Side-chain swaps in a minibinder against a carboxymuconolactone decarboxylase-like protein

The surface covered by the binder was mostly helical, a stretch of aliphatic and aromatic side chains interspersed with polar and charged ones. It belonged to a carboxymuconolactone decarboxylase-like domain-containing protein from Natronolimnobius sp. AArcel1. All structures and outcomes here were computed, and none was measured.

Target sequence: MNTELWTETGLTSQESECVILAIARAMDFDYQWHDHVIAARERAGLSRDTILAISREETDAIDEPNRSLVEYAFEFVETAGNISEKTHERIASEYSDNTIAGLAILAGYYVSMVHILRVLDIRLEEEFVGWELENYNS

Starting binder, 88 residues: SVDDIVELLEEVREAWKEQARELKEAAKEQGNPTRVRQAAALARSVDEHFAGIIEEILKFLDFNDEELDALGRFLRKILRLIERSASQ

Predicted starting complex, target first:
Amino acid sequence: MNTELWTETGLTSQESECVILAIARAMDFDYQWHDHVIAARERAGLSRDTILAISREETDAIDEPNRSLVEYAFEFVETAGNISEKTHERIASEYSDNTIAGLAILAGYYVSMVHILRVLDIRLEEEFVGWELENYNS
Amino acid sequence: SVDDIVELLEEVREAWKEQARELKEAAKEQGNPTRVRQAAALARSVDEHFAGIIEEILKFLDFNDEELDALGRFLRKILRLIERSASQ
């Protein structure tokens, strides 16, 4: 997936990868986690510590603005896109309305992609990076 | 206009649901009830989270004309991505 598309509404590459990784974690989907750990580390420069915090759902360990994005993504999955006013207000304190629209669309896109790839029975053809990066050195 | 953005979101929703219908029919032909249920889950998920996205936009967000144009272009790119993946 081309993460540069998601920057068109104002998210950085690191911010978009945080959302994508949170969705993969919340839906327990290893293919998307694996692919986006690699993208996040090798292309976007997202720290290992942030990825580990996402994996453990320890959002207090994540610095803003990434924390609010990860919390948004977890809530998006949990509530099927029915974001609470409190969560919206946290995001709105950091981002323009155009970017918030992009964020919602990004989350919906990747939830749908998890479902698609599961129906297609997509399997990793290399060793899974691990939920805690135990098989990934970068 | 905001109405144009909602219409594009409905088109994106329908593009995902068309993929779900195609996957469901393929799974039926293969005799794979697990995949039939998974395709149905995709359709339900799409309906649920697109309702949430549209509500967020209508209830909480405001856009100027430039932002509406940019969002429209963005949504058309998303639509093309979904349609391209269906052809694969």

The binder laid three helices against this surface. Each mutant carried one swap and was compared with the parent, meaning the best design up to that point.

Glutamine in place of Leu75 made predicted affinity much lower. The leucine, on the binder's third helix, had rested against target Ile105, and the mutant could not be placed reliably on the target. Burying an amide against that hydrocarbon was probably costly.

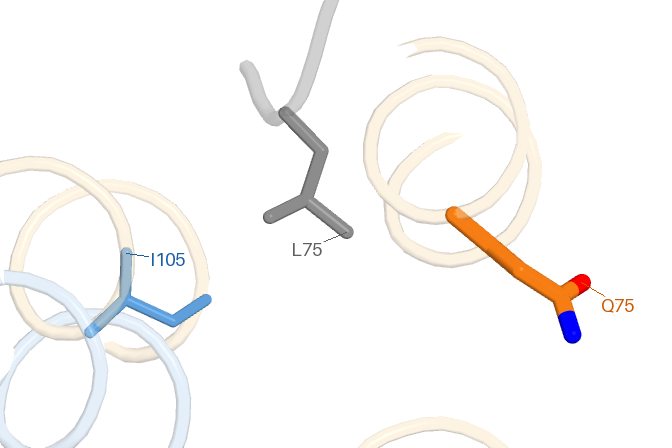
Glutamine (new, orange) in place of Leu75 (old, gray) near target Ile105 (blue), with the mutant laid onto the parent's pose. Each close-up shows one of several predicted models, with close polar atoms joined by dashes; a bond that most other predictions lack is treated as absent in the text.

With glutamine in place of Glu56, predicted affinity was higher. On the second helix, the glutamate had hydrogen-bonded to target His88. The glutamine instead bonded to target Tyr72 and the backbone of Gly81, and lay against Tyr72 and Ile83. An amide can donate hydrogen bonds where a carboxylate cannot, which may explain the gain. Binder His49 also picked up target Ala80, and binder Leu81 reached target Tyr109. This mutant became the parent.

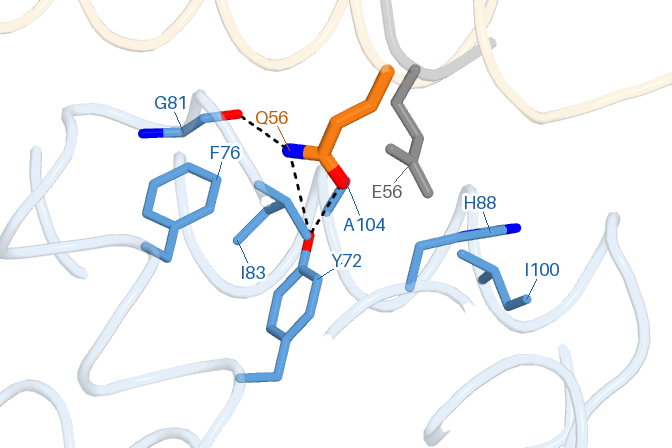
Glutamine in place of Glu56, with target Tyr72, Gly81, Ile83 and His88.

Glutamate in place of Phe60 sent predicted affinity far lower. The ring, at the end of the second helix, had leaned on target Glu85 and His88, whereas the mutant had no dependable modelled position. Losing the ring and bringing a negative charge near that glutamate could both have hurt.

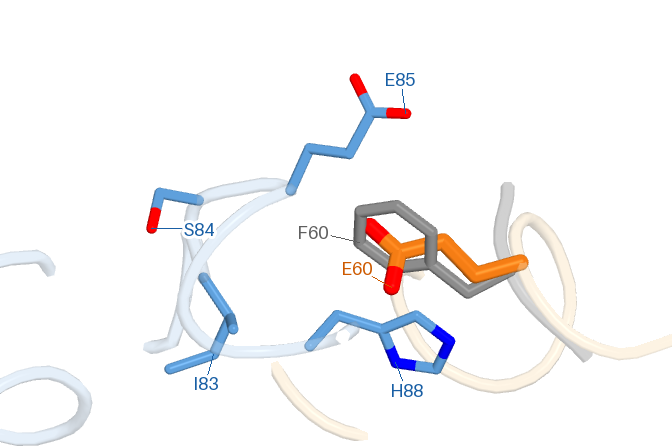
Glutamate in place of Phe60, overlaid on the parent's pose beside target Glu85 and His88.

Threonine in place of Asp62 left predicted affinity about the same. Both residues hydrogen-bonded to target Asp97 through the backbone of the binder's loop, so the side chain presumably mattered little. The swap was not kept.

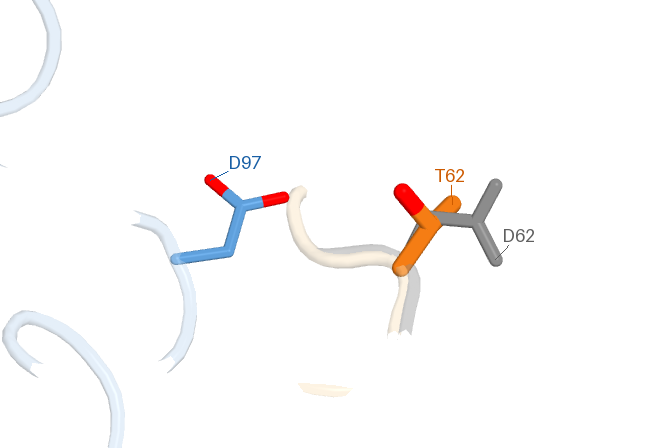
Threonine in place of Asp62, next to target Asp97.

For tyrosine in place of Glu48, predicted affinity was much lower. This second-helix glutamate had only grazed target Ala80, and no trustworthy arrangement of the mutant complex emerged. The ring may have lacked room, but so faint a contact did not explain the drop.

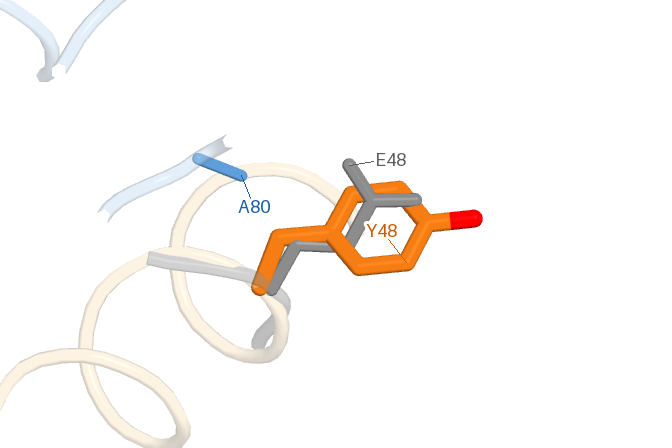
Tyrosine in place of Glu48, with target Ala80.

Phenylalanine in place of Gln56 lowered predicted affinity sharply. The ring settled against target His88 and Ile100, giving up the hydrogen bonds to Tyr72 and Gly81, while binder Phe60 lost touch with target Glu85. Nonpolar bulk apparently could not replace the amide's interactions.

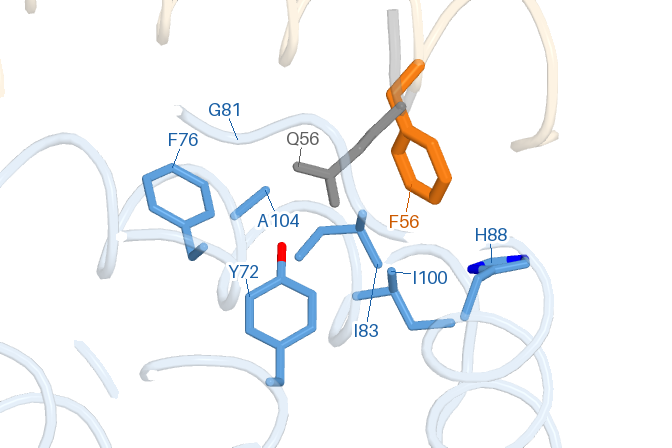
Phenylalanine in place of Gln56, among target Tyr72, Gly81, His88 and Ile100.

Isoleucine in place of Leu81 made no real difference to predicted affinity. Either isomer reached from the third helix to target Tyr109, suggesting that the branching was unimportant. Leucine stayed.

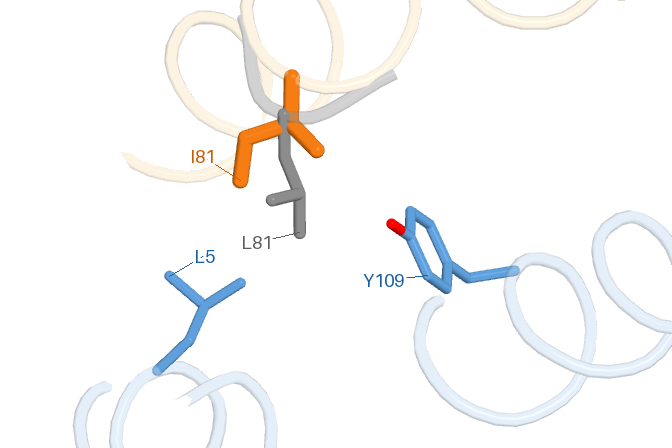
Isoleucine in place of Leu81, with target Leu5 and Tyr109.

With glutamine in place of Phe60, predicted affinity came out far lower. The glutamine still met target His88 but no longer Glu85. Since a neutral replacement had now fared badly too, loss of the large aromatic face seemed a better explanation than charge alone.

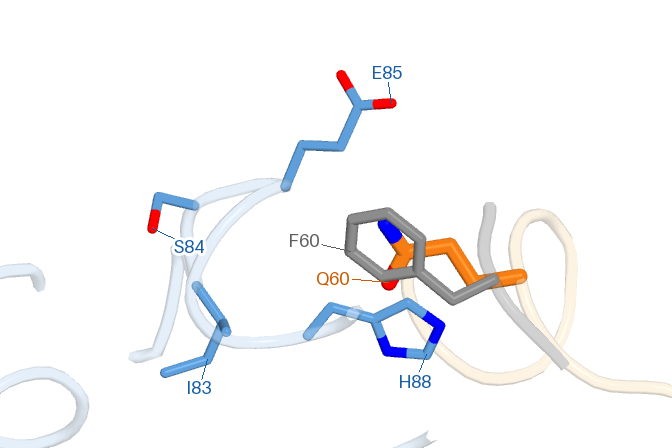
Glutamine in place of Phe60, beside target Glu85 and His88.

Glutamine in place of Leu42 gave a much lower predicted affinity. Like the leucine, it sat on the second helix against target His115 and Ile116, so the likely cost was stripping water from a polar group in a sheltered spot. Binder Arg35 also stopped packing against target Val119 and Asp121.

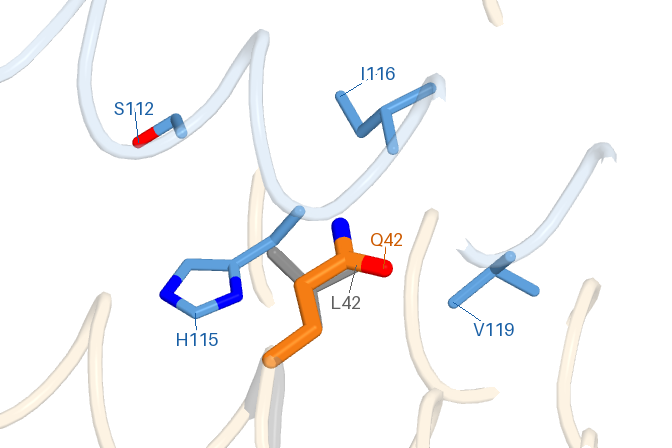
Glutamine in place of Leu42, with target Ser112, His115, Ile116 and Val119.

Tyrosine in place of Leu81 lowered predicted affinity. The larger side chain left target Tyr109 for Met1 and Leu5, and binder Leu23 lost target Leu120. The new contacts near the target's amino terminus were probably a poor trade for the one that leucine and isoleucine had shared.

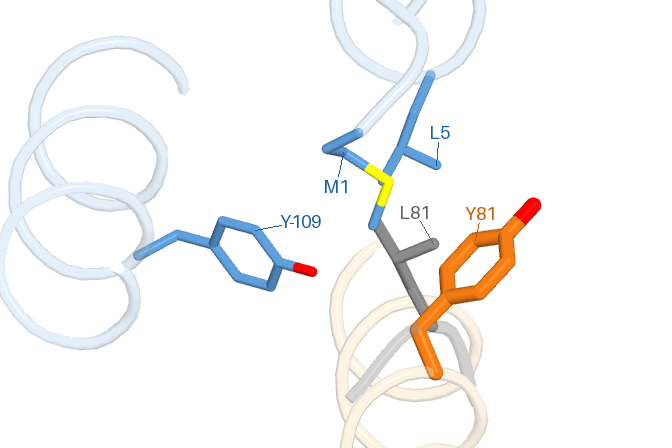
Tyrosine in place of Leu81, with target Met1, Leu5 and Tyr109.

Phenylalanine in place of Trp16 brought a higher predicted affinity. From the first helix, the tryptophan had covered target Tyr109, Ser112, Met113 and Ile116. The phenylalanine kept all but Met113, and binder Gln19 came away from target Ile116. Perhaps the smaller, wholly nonpolar ring fitted more easily, though the contacts alone did not account for the gain. This mutant, still carrying Gln56, became the parent.

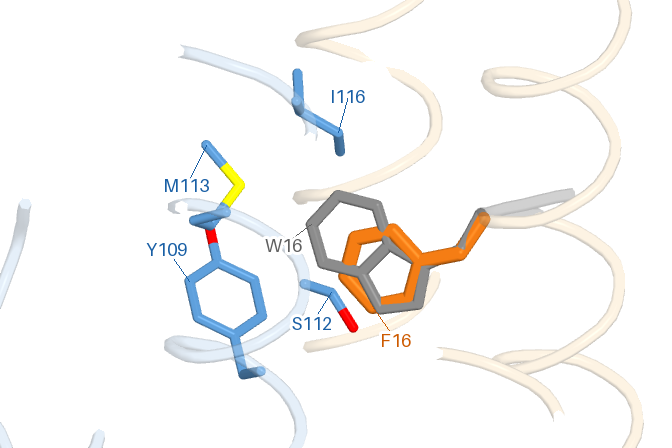
Phenylalanine in place of Trp16, facing target Tyr109, Ser112, Met113 and Ile116.

With histidine in place of Phe16, predicted affinity was lower. Histidine held on to target Tyr109 and Ser112 but not Ile116, and contacts along the third helix shifted, with binder Phe74 and Ile78 both leaving target Trp6. The imidazole was probably too small or too polar for this patch.

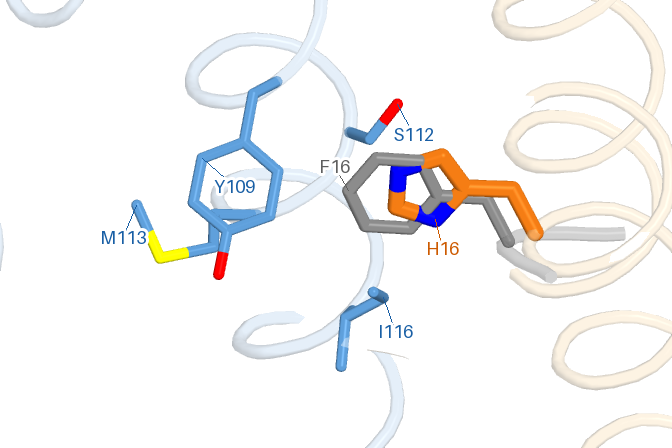
Histidine in place of Phe16, with target Tyr109, Ser112 and Ile116.

Phenylalanine in place of Leu42 left predicted affinity essentially unchanged. It touched target Ser112, His115 and Ile116, as leucine did in this parent, so the site seemed to accept a somewhat larger hydrophobic group. The parent kept its leucine.

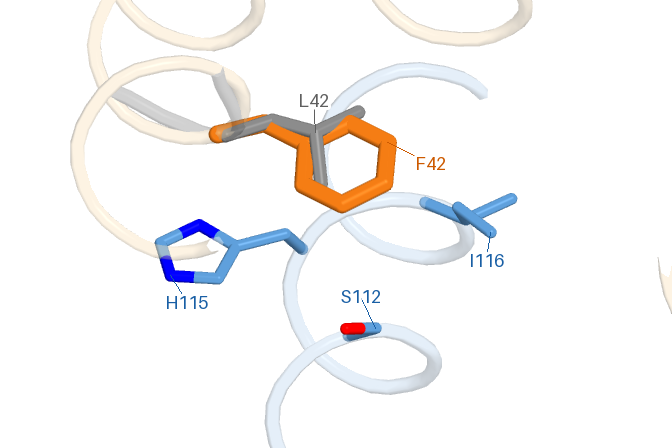
Phenylalanine in place of Leu42, against target Ser112, His115 and Ile116.

With alanine in place of Val46, predicted affinity held about level. Both residues merely brushed target Ser112 from the second helix, so there was presumably little to lose by trimming. The swap was not carried forward.

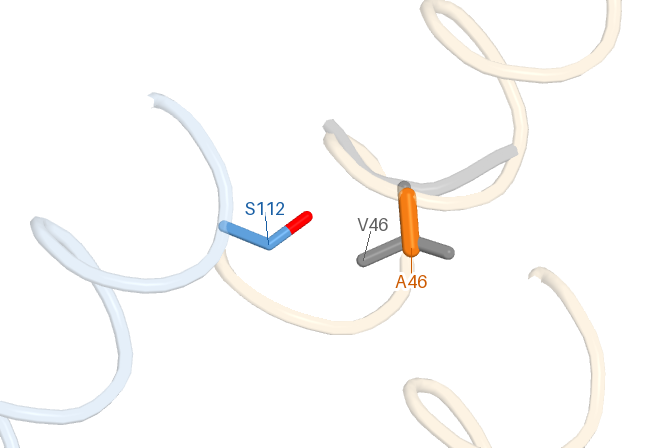
Alanine in place of Val46, near target Ser112.

Tryptophan in place of Leu42 resulted in lower predicted affinity. The indole retained target His115 and Ile116 but lost Ser112, and binder Ile82 parted from target Tyr109. Given that phenylalanine was tolerated, tryptophan may have exceeded the available space.

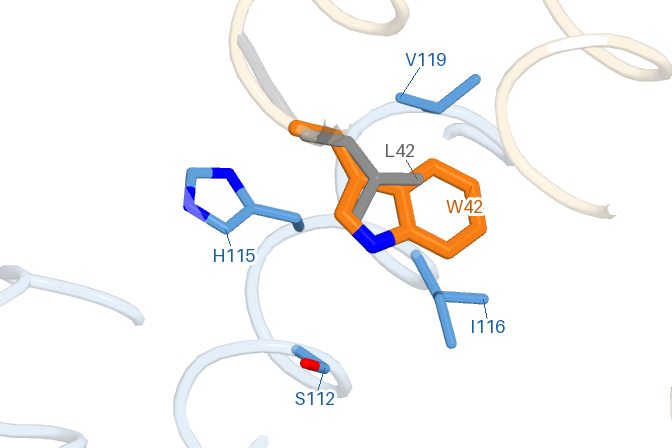
Tryptophan in place of Leu42, with target Ser112, His115, Ile116 and Val119.

Serine in place of Ala70 had little effect on predicted affinity. That was consistent with a third-helix position where neither residue made lasting contact with the target. Alanine remained.

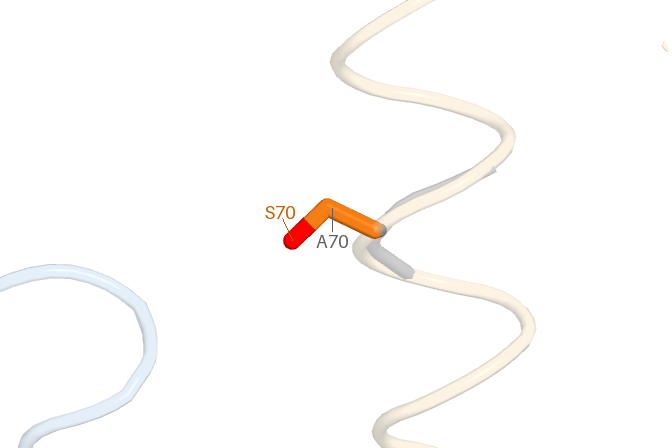
Serine in place of Ala70, with no target residue near enough to draw.

Glutamine in place of Phe60, now in the parent carrying Phe16, again made predicted affinity far lower. As before, it kept target His88 and lost Glu85, and this time binder Gln56 also ceased to pack against target Tyr72. The preference for the ring appeared to hold with either tryptophan or phenylalanine at position 16.

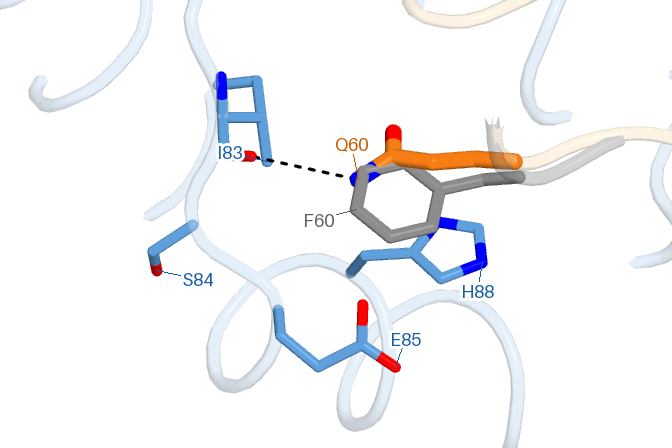
Glutamine in place of Phe60 in the Phe16 parent, with target Ile83, Ser84, Glu85 and His88.

The best design overall combined glutamine in place of Glu56 with phenylalanine in place of Trp16. Its predicted affinity was far higher than that of the starting binder, and its interface was modelled with confidence.

Final binder: SVDDIVELLEEVREAFKEQARELKEAAKEQGNPTRVRQAAALARSVDEHFAGIIEQILKFLDFNDEELDALGRFLRKILRLIERSASQ

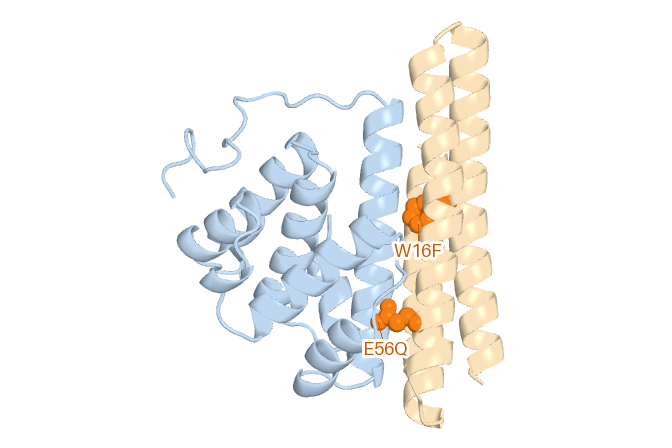
The final complex, with the target pale blue, the binder pale orange and the side chains that differ from the start as orange spheres.

Taken together, the predictions favored well-fitted hydrophobic side chains along the target helix bearing Ile105, Tyr109 and Ile116. On the binder, that meant leucine at 75, phenylalanine at 16, leucine or phenylalanine at 42, and leucine or isoleucine at 81. They also favored binder Gln56 as a hydrogen-bonding partner for target Tyr72, and binder Phe60 against target Glu85 and His88. Salt bridges from binder Arg35 and Lys77 to target Asp121 and Glu8, respectively, were present in the final model but never tested.

Binder positions 46, 62 and 70 tolerated the modest swaps tried. The predictions argued against polar replacements at 16, 42, 60 and 75, against tryptophan at 42 or tyrosine at 48 and 81, and against trading the amide at 56 for a nonpolar ring.